The target is a metal-sulfur cluster assembly factor from Micrococcaceae.

Target sequence: MTETEISASRAINLEPPPLRDVQVALKDVVDPDLGANVVDLGLLYGLEYGDNNALVITMTLTSAACPLAGMIEEQVGKALSGIVGRWQLNWVWMPPWGPDRITDAGRNQMRALGPPPSATTCSEVGRS

Starting nanobody, numbered sequentially along the chain: EVQLVESGGGLVQAGGSLRLSCVASGIISHSSLIAWYRQPPGNERDWVATIIRHITMYADSVKGRFTVSRDNAKNTLYLQMNSLEPEDTATYYCWDEELNIWGQGTLVTVSS

Here is the predicted structure of the unmutated complex.
Amino acid sequence: MTETEISASRAINLEPPPLRDVQVALKDVVDPDLGANVVDLGLLYGLEYGDNNALVITMTLTSAACPLAGMIEEQVGKALSGIVGRWQLNWVWMPPWGPDRITDAGRNQMRALGPPPSATTCSEVGRS
Amino acid sequence: EVQLVESGGGLVQAGGSLRLSCVASGIISHSSLIAWYRQPPGNERDWVATIIRHITMYADSVKGRFTVSRDNAKNTLYLQMNSLEPEDTATYYCWDEELNIWGQGTLVTVSS
Repeated sequence: MTETEISASRAINLEPPPLRDVQVALKDVVDPDLGANVVDLGLLYGLEYGDNNALVITMTLTSAACPLAGMIEEQVGKALSGIVGRWQLNWVWMPPWGPDRITDAGRNQMRALGPPPSATTCSEVGRS
Repeated sequence: EVQLVESGGGLVQAGGSLRLSCVASGIISHSSLIAWYRQPPGNERDWVATIIRHITMYADSVKGRFTVSRDNAKNTLYLQMNSLEPEDTATYYCWDEELNIWGQGTLVTVSS
């Protein structure tokens, strides 16, 4: 292999990864109130590559009134760092989320839950 | 077999309160995810509230007004509904995720 072919191989490693690898990476994104990752909570409604191989992530939350969106976006950025160069996150509220979307792994994460690492504004909104 | 039986529904004025019960006829795992759903007249069944272990979750439309709780000694799940609105009119069902069973439902009517 020439150095040019080695460089082309490294450029191929910059090609967008398969969506299933992106989904696995997004398991690092945790809902801090529920203690389970967004994939296993069923909050990830879709993944697709759009124009210029930009990743479009379609997600929901268990509550639209909770200001977790910014915290989740920050975690997405960290989870995709070095994996996907361009991405955007589309928040949707239809169809409404329900607990039937939680996977066995998500329920196991919730069953093993200790207190969340930090309280969020969403936790404060749930008090009455 | 295990059955879920809801009770506590009825007619109530807007602003009022009701407490629904969901009693299991057999032993239910304390770690099972249990949820309340409701079906408004002429509409699809909507999620209301969920409890798994000590974690509770609520749909936006009921957050702050409804509280789900569980009494394991009585094998009973509760839904405390406060500040009821006419939009809360529905048949309320409980669902056990592990067994994938539903109760028969209890009707709640909130008059304006």

All structures and binding outcomes here are computer predictions, and none has been measured.

## Mutant 1

The starting nanobody is the parent for Leu33→Tyr in CDR1 and Thr50→Pro, Ile52→Val and Met57→Leu in CDR2. Leu33 and Thr50 rest on target Pro99, and Leu33 also meets target Arg107. Ile52 contacts the target's Arg107, Met110 and Arg111, and Met57 its Leu34, Trp97 and Met110. In simulations of the complex, the mutant is predicted to bind far less favorably than the parent. No reliable binding mode emerges. Reshaping so many packing residues may spoil the fit, but no single substitution can be blamed.

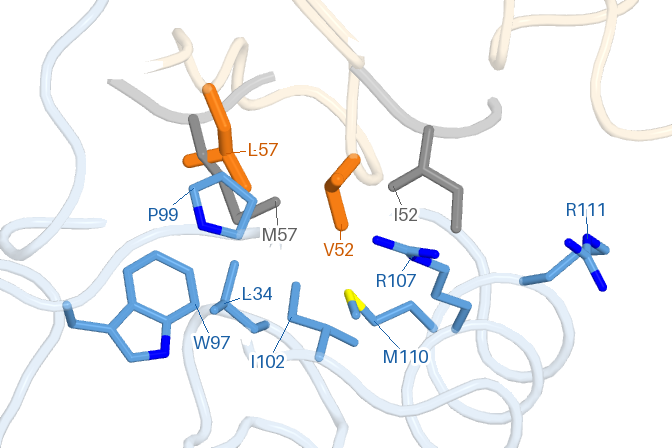
Met57→Leu and Ile52→Val near target Leu34, Trp97 and Met110, with old side chains in gray, new ones in orange and target residues in blue. Only one of the repeated predictions is pictured each time, with dashes for its possible hydrogen bonds; only those that persist from model to model count as bonds in the text.

## Mutant 2

Ser31→Arg and Ser32→Lys in CDR1 accompany Ile52→Thr. Ser31 lies against target Arg111 and forms a backbone hydrogen bond with it, Ser32 grazes that arginine, and Ile52 sits by target Met110. Compared with the parent, the mutant shows a large predicted loss of affinity. The model cannot place it with any certainty. Added positive charge beside the target's arginines and a more polar residue 52 are both plausible causes.

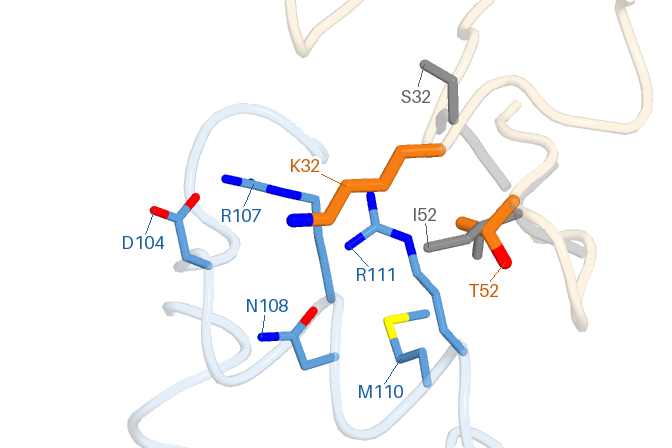
Ile52→Thr and Ser32→Lys, laid onto the parent's pose near target Arg107, Met110 and Arg111.

## Mutant 3

Leu33→Pro and Ala35→Val in CDR1 are combined with Arg53→Tyr in CDR2. Leu33 contacts target Pro99 and Arg107, Ala35 just reaches Pro99, and Arg53 lies against target Arg111. The mutant is predicted to engage the target much less tightly than the parent does. Its position on the target is unresolved. Proline may distort the backbone at residue 33, although its effect is not isolated.

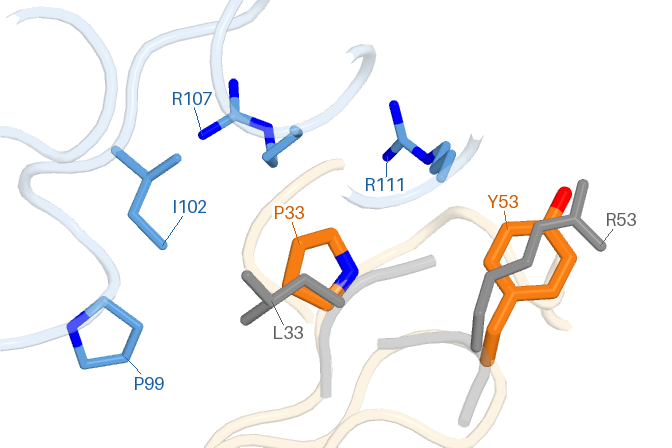
Arg53→Tyr and Leu33→Pro, laid onto the parent's pose near target Pro99, Arg107 and Arg111.

## Mutant 4

This mutant carries Ser32→Ile, Arg53→Asn and, also in CDR2, His54→Gly. In the parent, Ser32 grazes target Arg111, Arg53 presses against it, and His54 brushes target Leu113. In the model, the substitutions together appear to boost binding, and the mutant becomes the parent.

The nanobody shifts on the target. Ile32 lies along target Arg107 and Arg111, Asn53 hydrogen-bonds to the backbone of target Met110, and Gly54 makes no lasting contact. Met57 now reaches target Thr62. In exchange, Ser31 loses its hydrogen bond, Ile52 leaves target Arg111 and Ile55 leaves target Met110. Packing against the arginines' hydrocarbon stems, the new hydrogen bond and the removal of a positive charge beside Arg111 could each contribute.

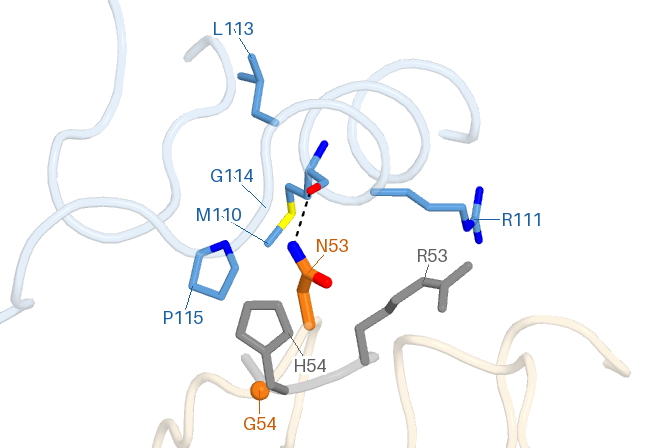
Arg53→Asn and His54→Gly near target Met110, Arg111, Leu113 and Gly114.

## Mutant 5

Ile52→Arg alone replaces the side chain resting on target Met110. The mutant is computed to bind far less favorably than the parent. No dependable complex is obtained. A long, charged side chain probably suits this nonpolar contact poorly, especially with target Arg111 nearby.

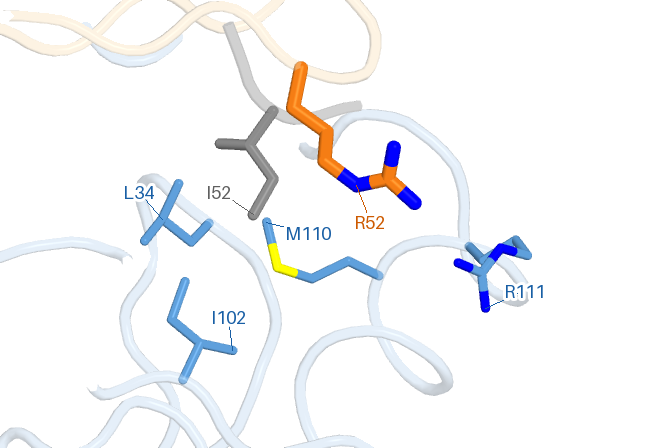
Ile52→Arg, laid onto the parent's pose near target Leu34, Ile102, Met110 and Arg111.

## Mutant 6

Ala35→Met, Thr50→Tyr, Ile55→Tyr and Glu97→Gln span all three CDRs. Ala35 and Thr50 lie by target Pro99, and Ile55 contacts target Leu34 and Pro116. Glu97 forms a salt bridge with target Arg107 while sitting close to target Asp104. Relative to the parent, computed affinity falls steeply. The model finds no settled arrangement. Larger side chains may crowd target Pro99, but the cause cannot be assigned.

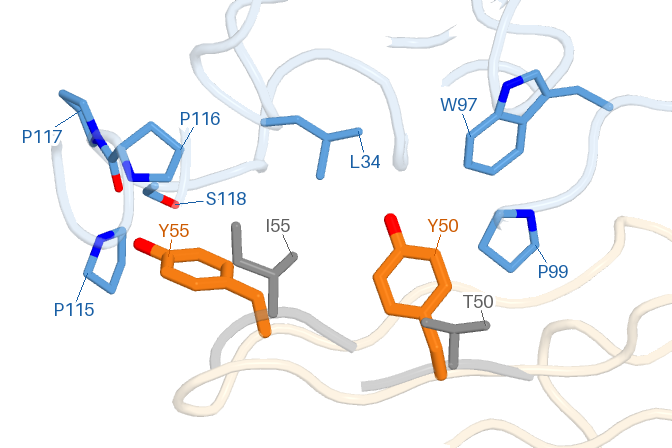
Ile55→Tyr and Thr50→Tyr, laid onto the parent's pose near target Leu34, Trp97, Pro99 and Pro116.

## Mutant 7

Ile32→Leu, Ala35→Ile, Thr50→His and Ile52→Ala are made together. Ile32 lies along target Arg107 and Arg111, Ala35 and Thr50 face target Pro99, and Ile52 covers target Met110. The mutant is expected to hold the target much less tightly than the parent does. Its docking is uncertain. Extra bulk near Pro99 and reduced coverage of Met110 are possible explanations.

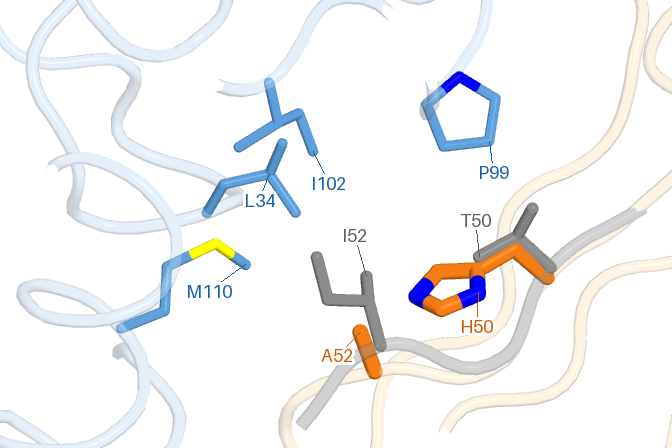
Ile52→Ala and Thr50→His, laid onto the parent's pose near target Pro99 and Met110.

## Mutant 8

Ile32→Pro and Ile52→Tyr replace the residues facing the target's arginine pair and Met110, respectively, while Tyr58→Ser changes a CDR2 residue that skims target Thr62. Computationally, the combination appears to compromise binding severely. Tyr52 keeps the Met110 contact and hydrogen-bonds to its backbone, Ser58 still skims Thr62, and framework Asp60 gains packing against target Ala64. Pro32, however, only grazes target Arg111. Lost packing at residue 32 may outweigh the new contacts, though the other substitutions could share responsibility.

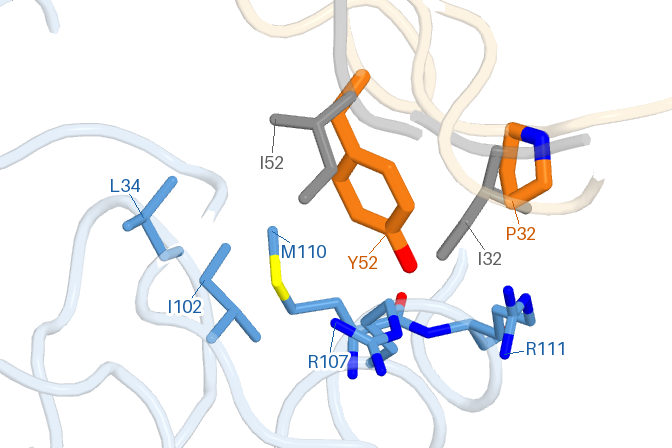
Ile52→Tyr and Ile32→Pro near target Arg107, Met110 and Arg111.

## Mutant 9

Glu98→Asp shortens an acidic CDR3 residue that makes only marginal contact with target Arg111. In simulations, the mutant is predicted to bind about as favorably as the parent. Asp98 forms a salt bridge with Arg111, but the substitution is not kept. An ion pair may add little here if it mostly replaces interactions with water.

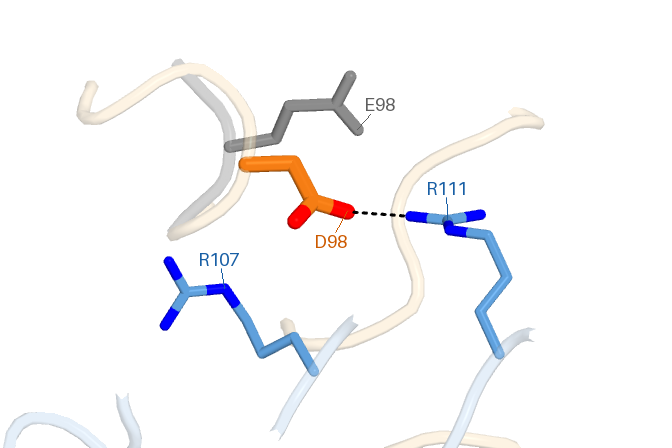
Glu98→Asp near target Arg107 and Arg111.

## Mutant 10

Thr50→Ile enlarges the side chain resting on target Pro99 and removes its hydroxyl. Against the parent, the mutant shows a predicted loss of affinity. Ile50 still contacts Pro99, but Leu33 no longer does, and framework Tyr37 loses a hydrogen bond to target Asp100. The extra bulk probably disturbs its neighbors' fit, consistent with the earlier mutants bearing tyrosine or histidine here.

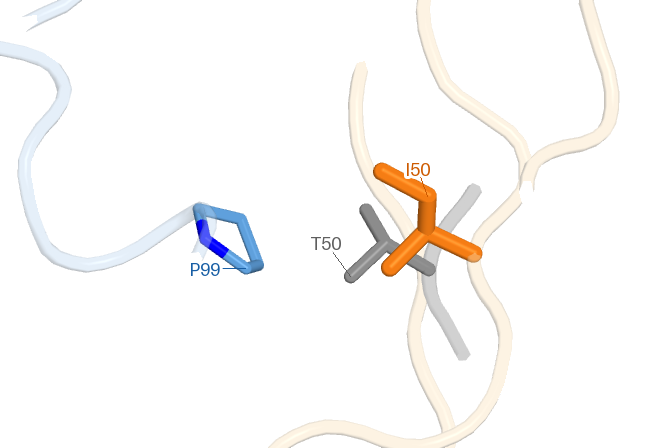
Thr50→Ile beside target Pro99.

## Mutant 11

Ile32→Asp puts a negative charge where isoleucine lies along target Arg107 and Arg111. The modelled mutant engages the target far less tightly than the parent does. Asp32 forms a salt bridge with Arg111 but does not reproduce the packing. This position appears to benefit more from nonpolar contact with the arginine stems than from pairing with their charge.

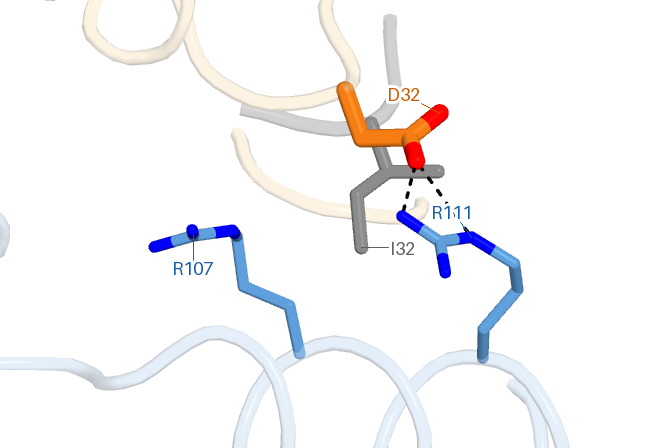
Ile32→Asp near target Arg107 and Arg111.

## Mutant 12

Glu97→Gly removes a CDR3 side chain that lies against target Arg107 and forms a salt bridge with it, close to the like-charged target Asp104. The substitution is predicted to strengthen binding, and this mutant becomes the parent. Gly97 retains only a faint contact with Arg107, but Trp95 gains packing against target Pro99 and Glu98 gains a salt bridge with target Arg111. Relief of repulsion from Asp104, together with a more flexible loop, may more than repay the lost ion pair.

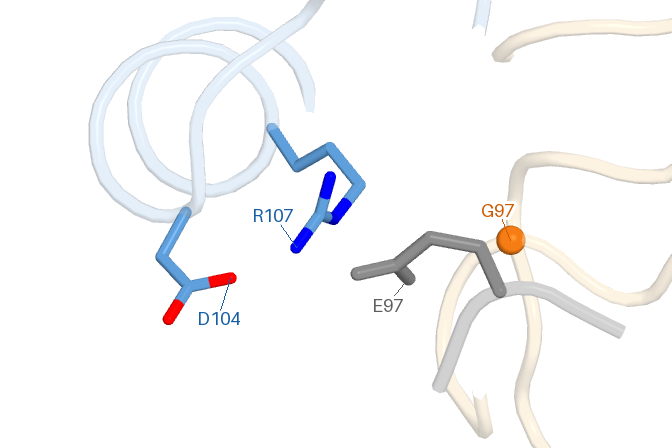
Glu97→Gly near target Asp104 and Arg107.

## Mutant 13

Ala35→Pro, Ile52→Arg and Asn53→Thr are combined. Ala35 lies at the edge of target Pro99, Ile52 and Asn53 both contact target Met110, and Asn53 hydrogen-bonds to the target backbone at Met110 and Gly114. The mutant is expected to bind much less favorably than the parent. No trustworthy placement is found. Ile52→Arg was highly unfavorable alone in mutant 5 and may suffice to explain this result, so little can be inferred about the other substitutions.

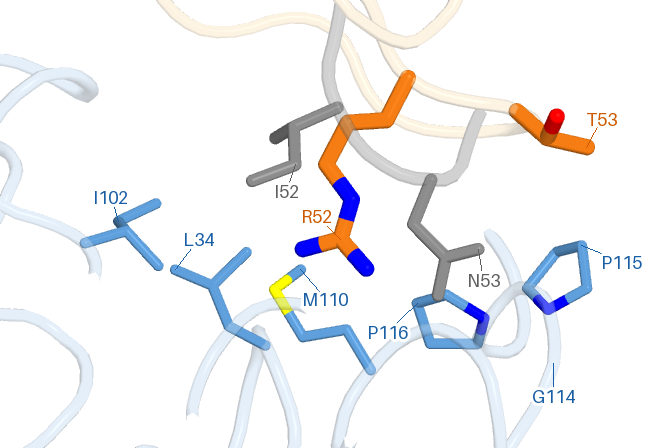
Ile52→Arg and Asn53→Thr, laid onto the parent's pose near target Met110, Gly114 and Pro115.

## Mutant 14

Met57→Gly removes a side chain that contacts target Leu34, Thr62 and Trp97. In comparison to the parent, the mutant shows a large drop in computed affinity. Gly57 merely brushes target Ser123, and a new contact between Ile52 and target Leu34 does not compensate. The long, flexible methionine probably fills a largely hydrophobic patch that glycine leaves uncovered.

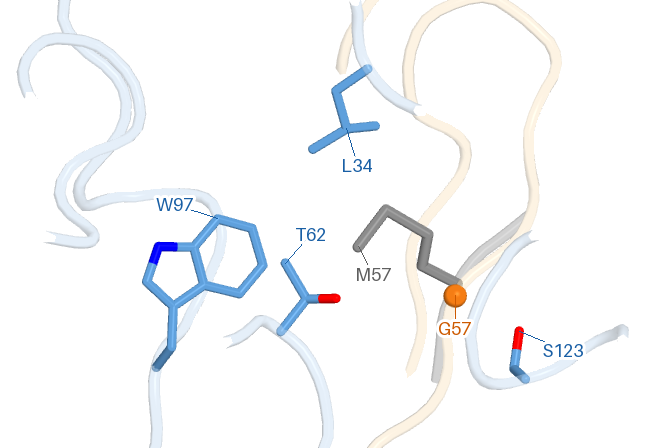
Met57→Gly near target Leu34, Thr62, Trp97 and Ser123.

## Mutant 15

Ile32→Leu, Thr50→Asn and Ile52→Asp alter the residues facing the target's arginine pair, Pro99 and Met110, respectively. The mutant is predicted to bind far less tightly than the parent does. The model yields no credible complex. A carboxylate against Met110 is a plausible liability, but the other substitutions may also matter.

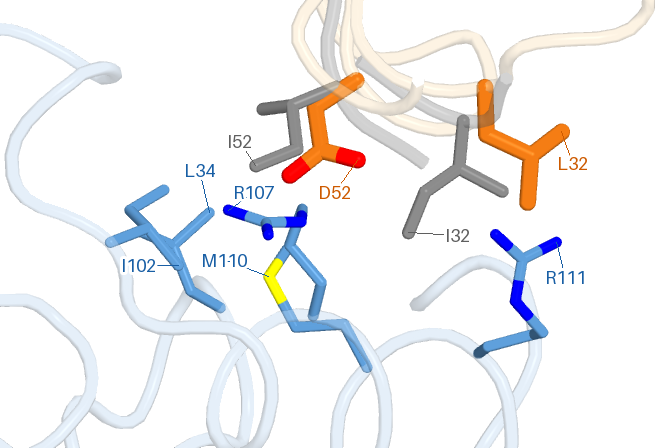
Ile32→Leu and Ile52→Asp, laid onto the parent's pose near target Arg107, Met110 and Arg111.

## Mutant 16

Ile32→Arg places a positive charge where isoleucine contacts target Arg107 and Arg111. In the model, the substitution appears to weaken binding greatly. The nanobody shifts, and Arg32 finds no stable partner. Asn53 loses its hydrogen bond to target Gly114, and Glu98 its salt bridge with target Arg111. Repulsion may contribute, but aspartate was also highly unfavorable here, so lost nonpolar packing is the likelier common cause.

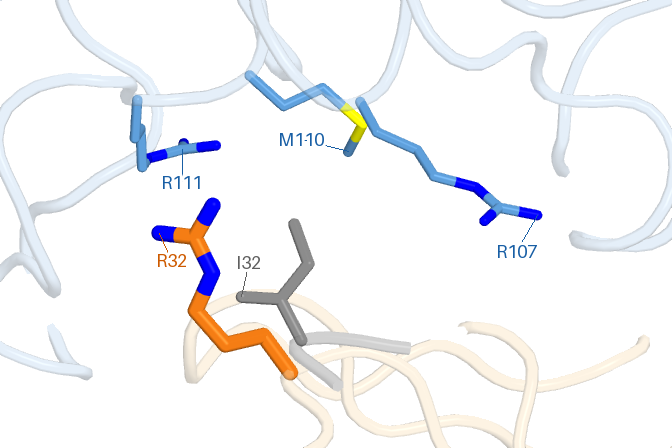
Ile32→Arg near target Arg107, Met110 and Arg111.

## Mutant 17

Tyr58→Ser accompanies Glu98→Asp, Leu99→Asn and Asn100→Asp in CDR3. Of the original residues, only Glu98 consistently touches the target, forming salt bridges with its Arg107 and Arg111. In simulations of the complex, the mutant is predicted to bind more favorably than the parent, and it becomes the new parent. Asp98 pairs with target Arg111 alone, and the other new residues make no persistent contact. The contacts do not explain the gain, and Glu98→Asp by itself was neutral in an earlier parent. A change in loop shape or added negative charge could be involved.

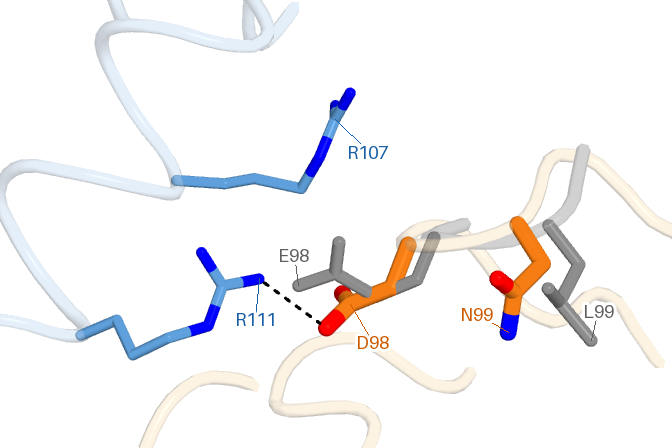
Glu98→Asp and Leu99→Asn near target Arg107 and Arg111.

## Mutant 18

Asp98→Gly removes the carboxylate that pairs with target Arg111. Compared with the parent, the mutant shows a predicted loss of affinity. Gly98 has no sustained contact with the target, and Ile55 loses its contact with target Pro116. Since glutamate and aspartate performed alike in mutant 9, an acidic side chain here seems to matter more than its length, although a second consecutive glycine may also loosen the loop.

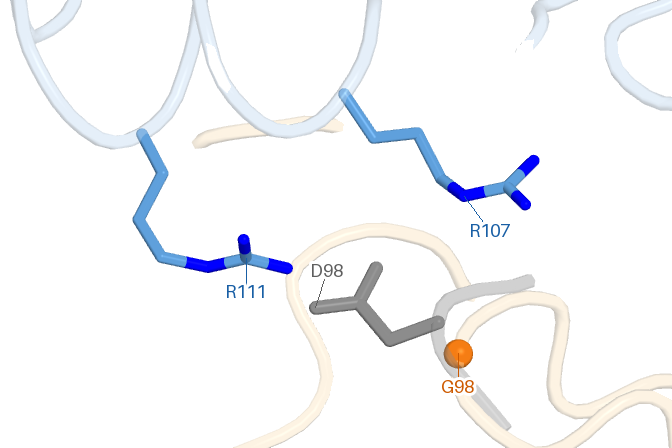
Asp98→Gly near target Arg107 and Arg111.

## What the predictions favor

The best design is mutant 17, which is predicted to bind far more favorably than the starting nanobody, with a confidently modelled interface. It carries Ser32→Ile, Arg53→Asn, His54→Gly, Tyr58→Ser, Glu97→Gly, Glu98→Asp, Leu99→Asn and Asn100→Asp.

Final sequence: EVQLVESGGGLVQAGGSLRLSCVASGIISHSILIAWYRQPPGNERDWVATIINGITMSADSVKGRFTVSRDNAKNTLYLQMNSLEPEDTATYYCWDGDNDIWGQGTLVTVSS

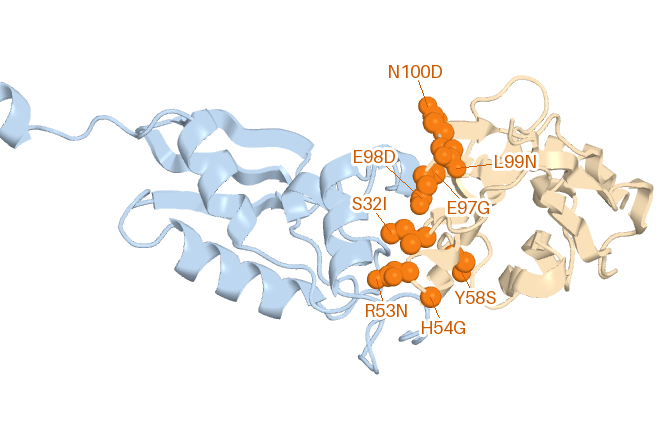
The whole final complex, with the target in pale blue, the binder in pale orange and side chains that differ from the start as orange spheres.

The predictions favor nonpolar side chains at three binder positions: Ile32 along target Arg107 and Arg111, Ile52 on target Met110, and Met57 across target Leu34, Thr62 and Trp97. Binder Leu33, Tyr37, Trp47 and Trp95 surround target Pro99, and nearby position 50 prefers threonine to the bulkier isoleucine. Binder Ile55 adds packing on target Leu34 and Pro116.

Polar contacts complete the modelled interface. Binder Asn53 hydrogen-bonds to the target backbone at Met110 and Gly114, Tyr37 to target Asp100, and Asp60 to target Ser63 and Ala64, although none of these positions is tested alone. An acidic residue is favored at binder position 98, facing target Arg111, whereas glycine is favored over glutamate at position 97, near target Asp104.

The predictions argue against either charge at binder position 32, arginine at 52, added bulk at 50 and removal of the side chain at 57. A salt bridge to this target's arginines appears to be a poor trade when it costs nonpolar packing or brings like charges together.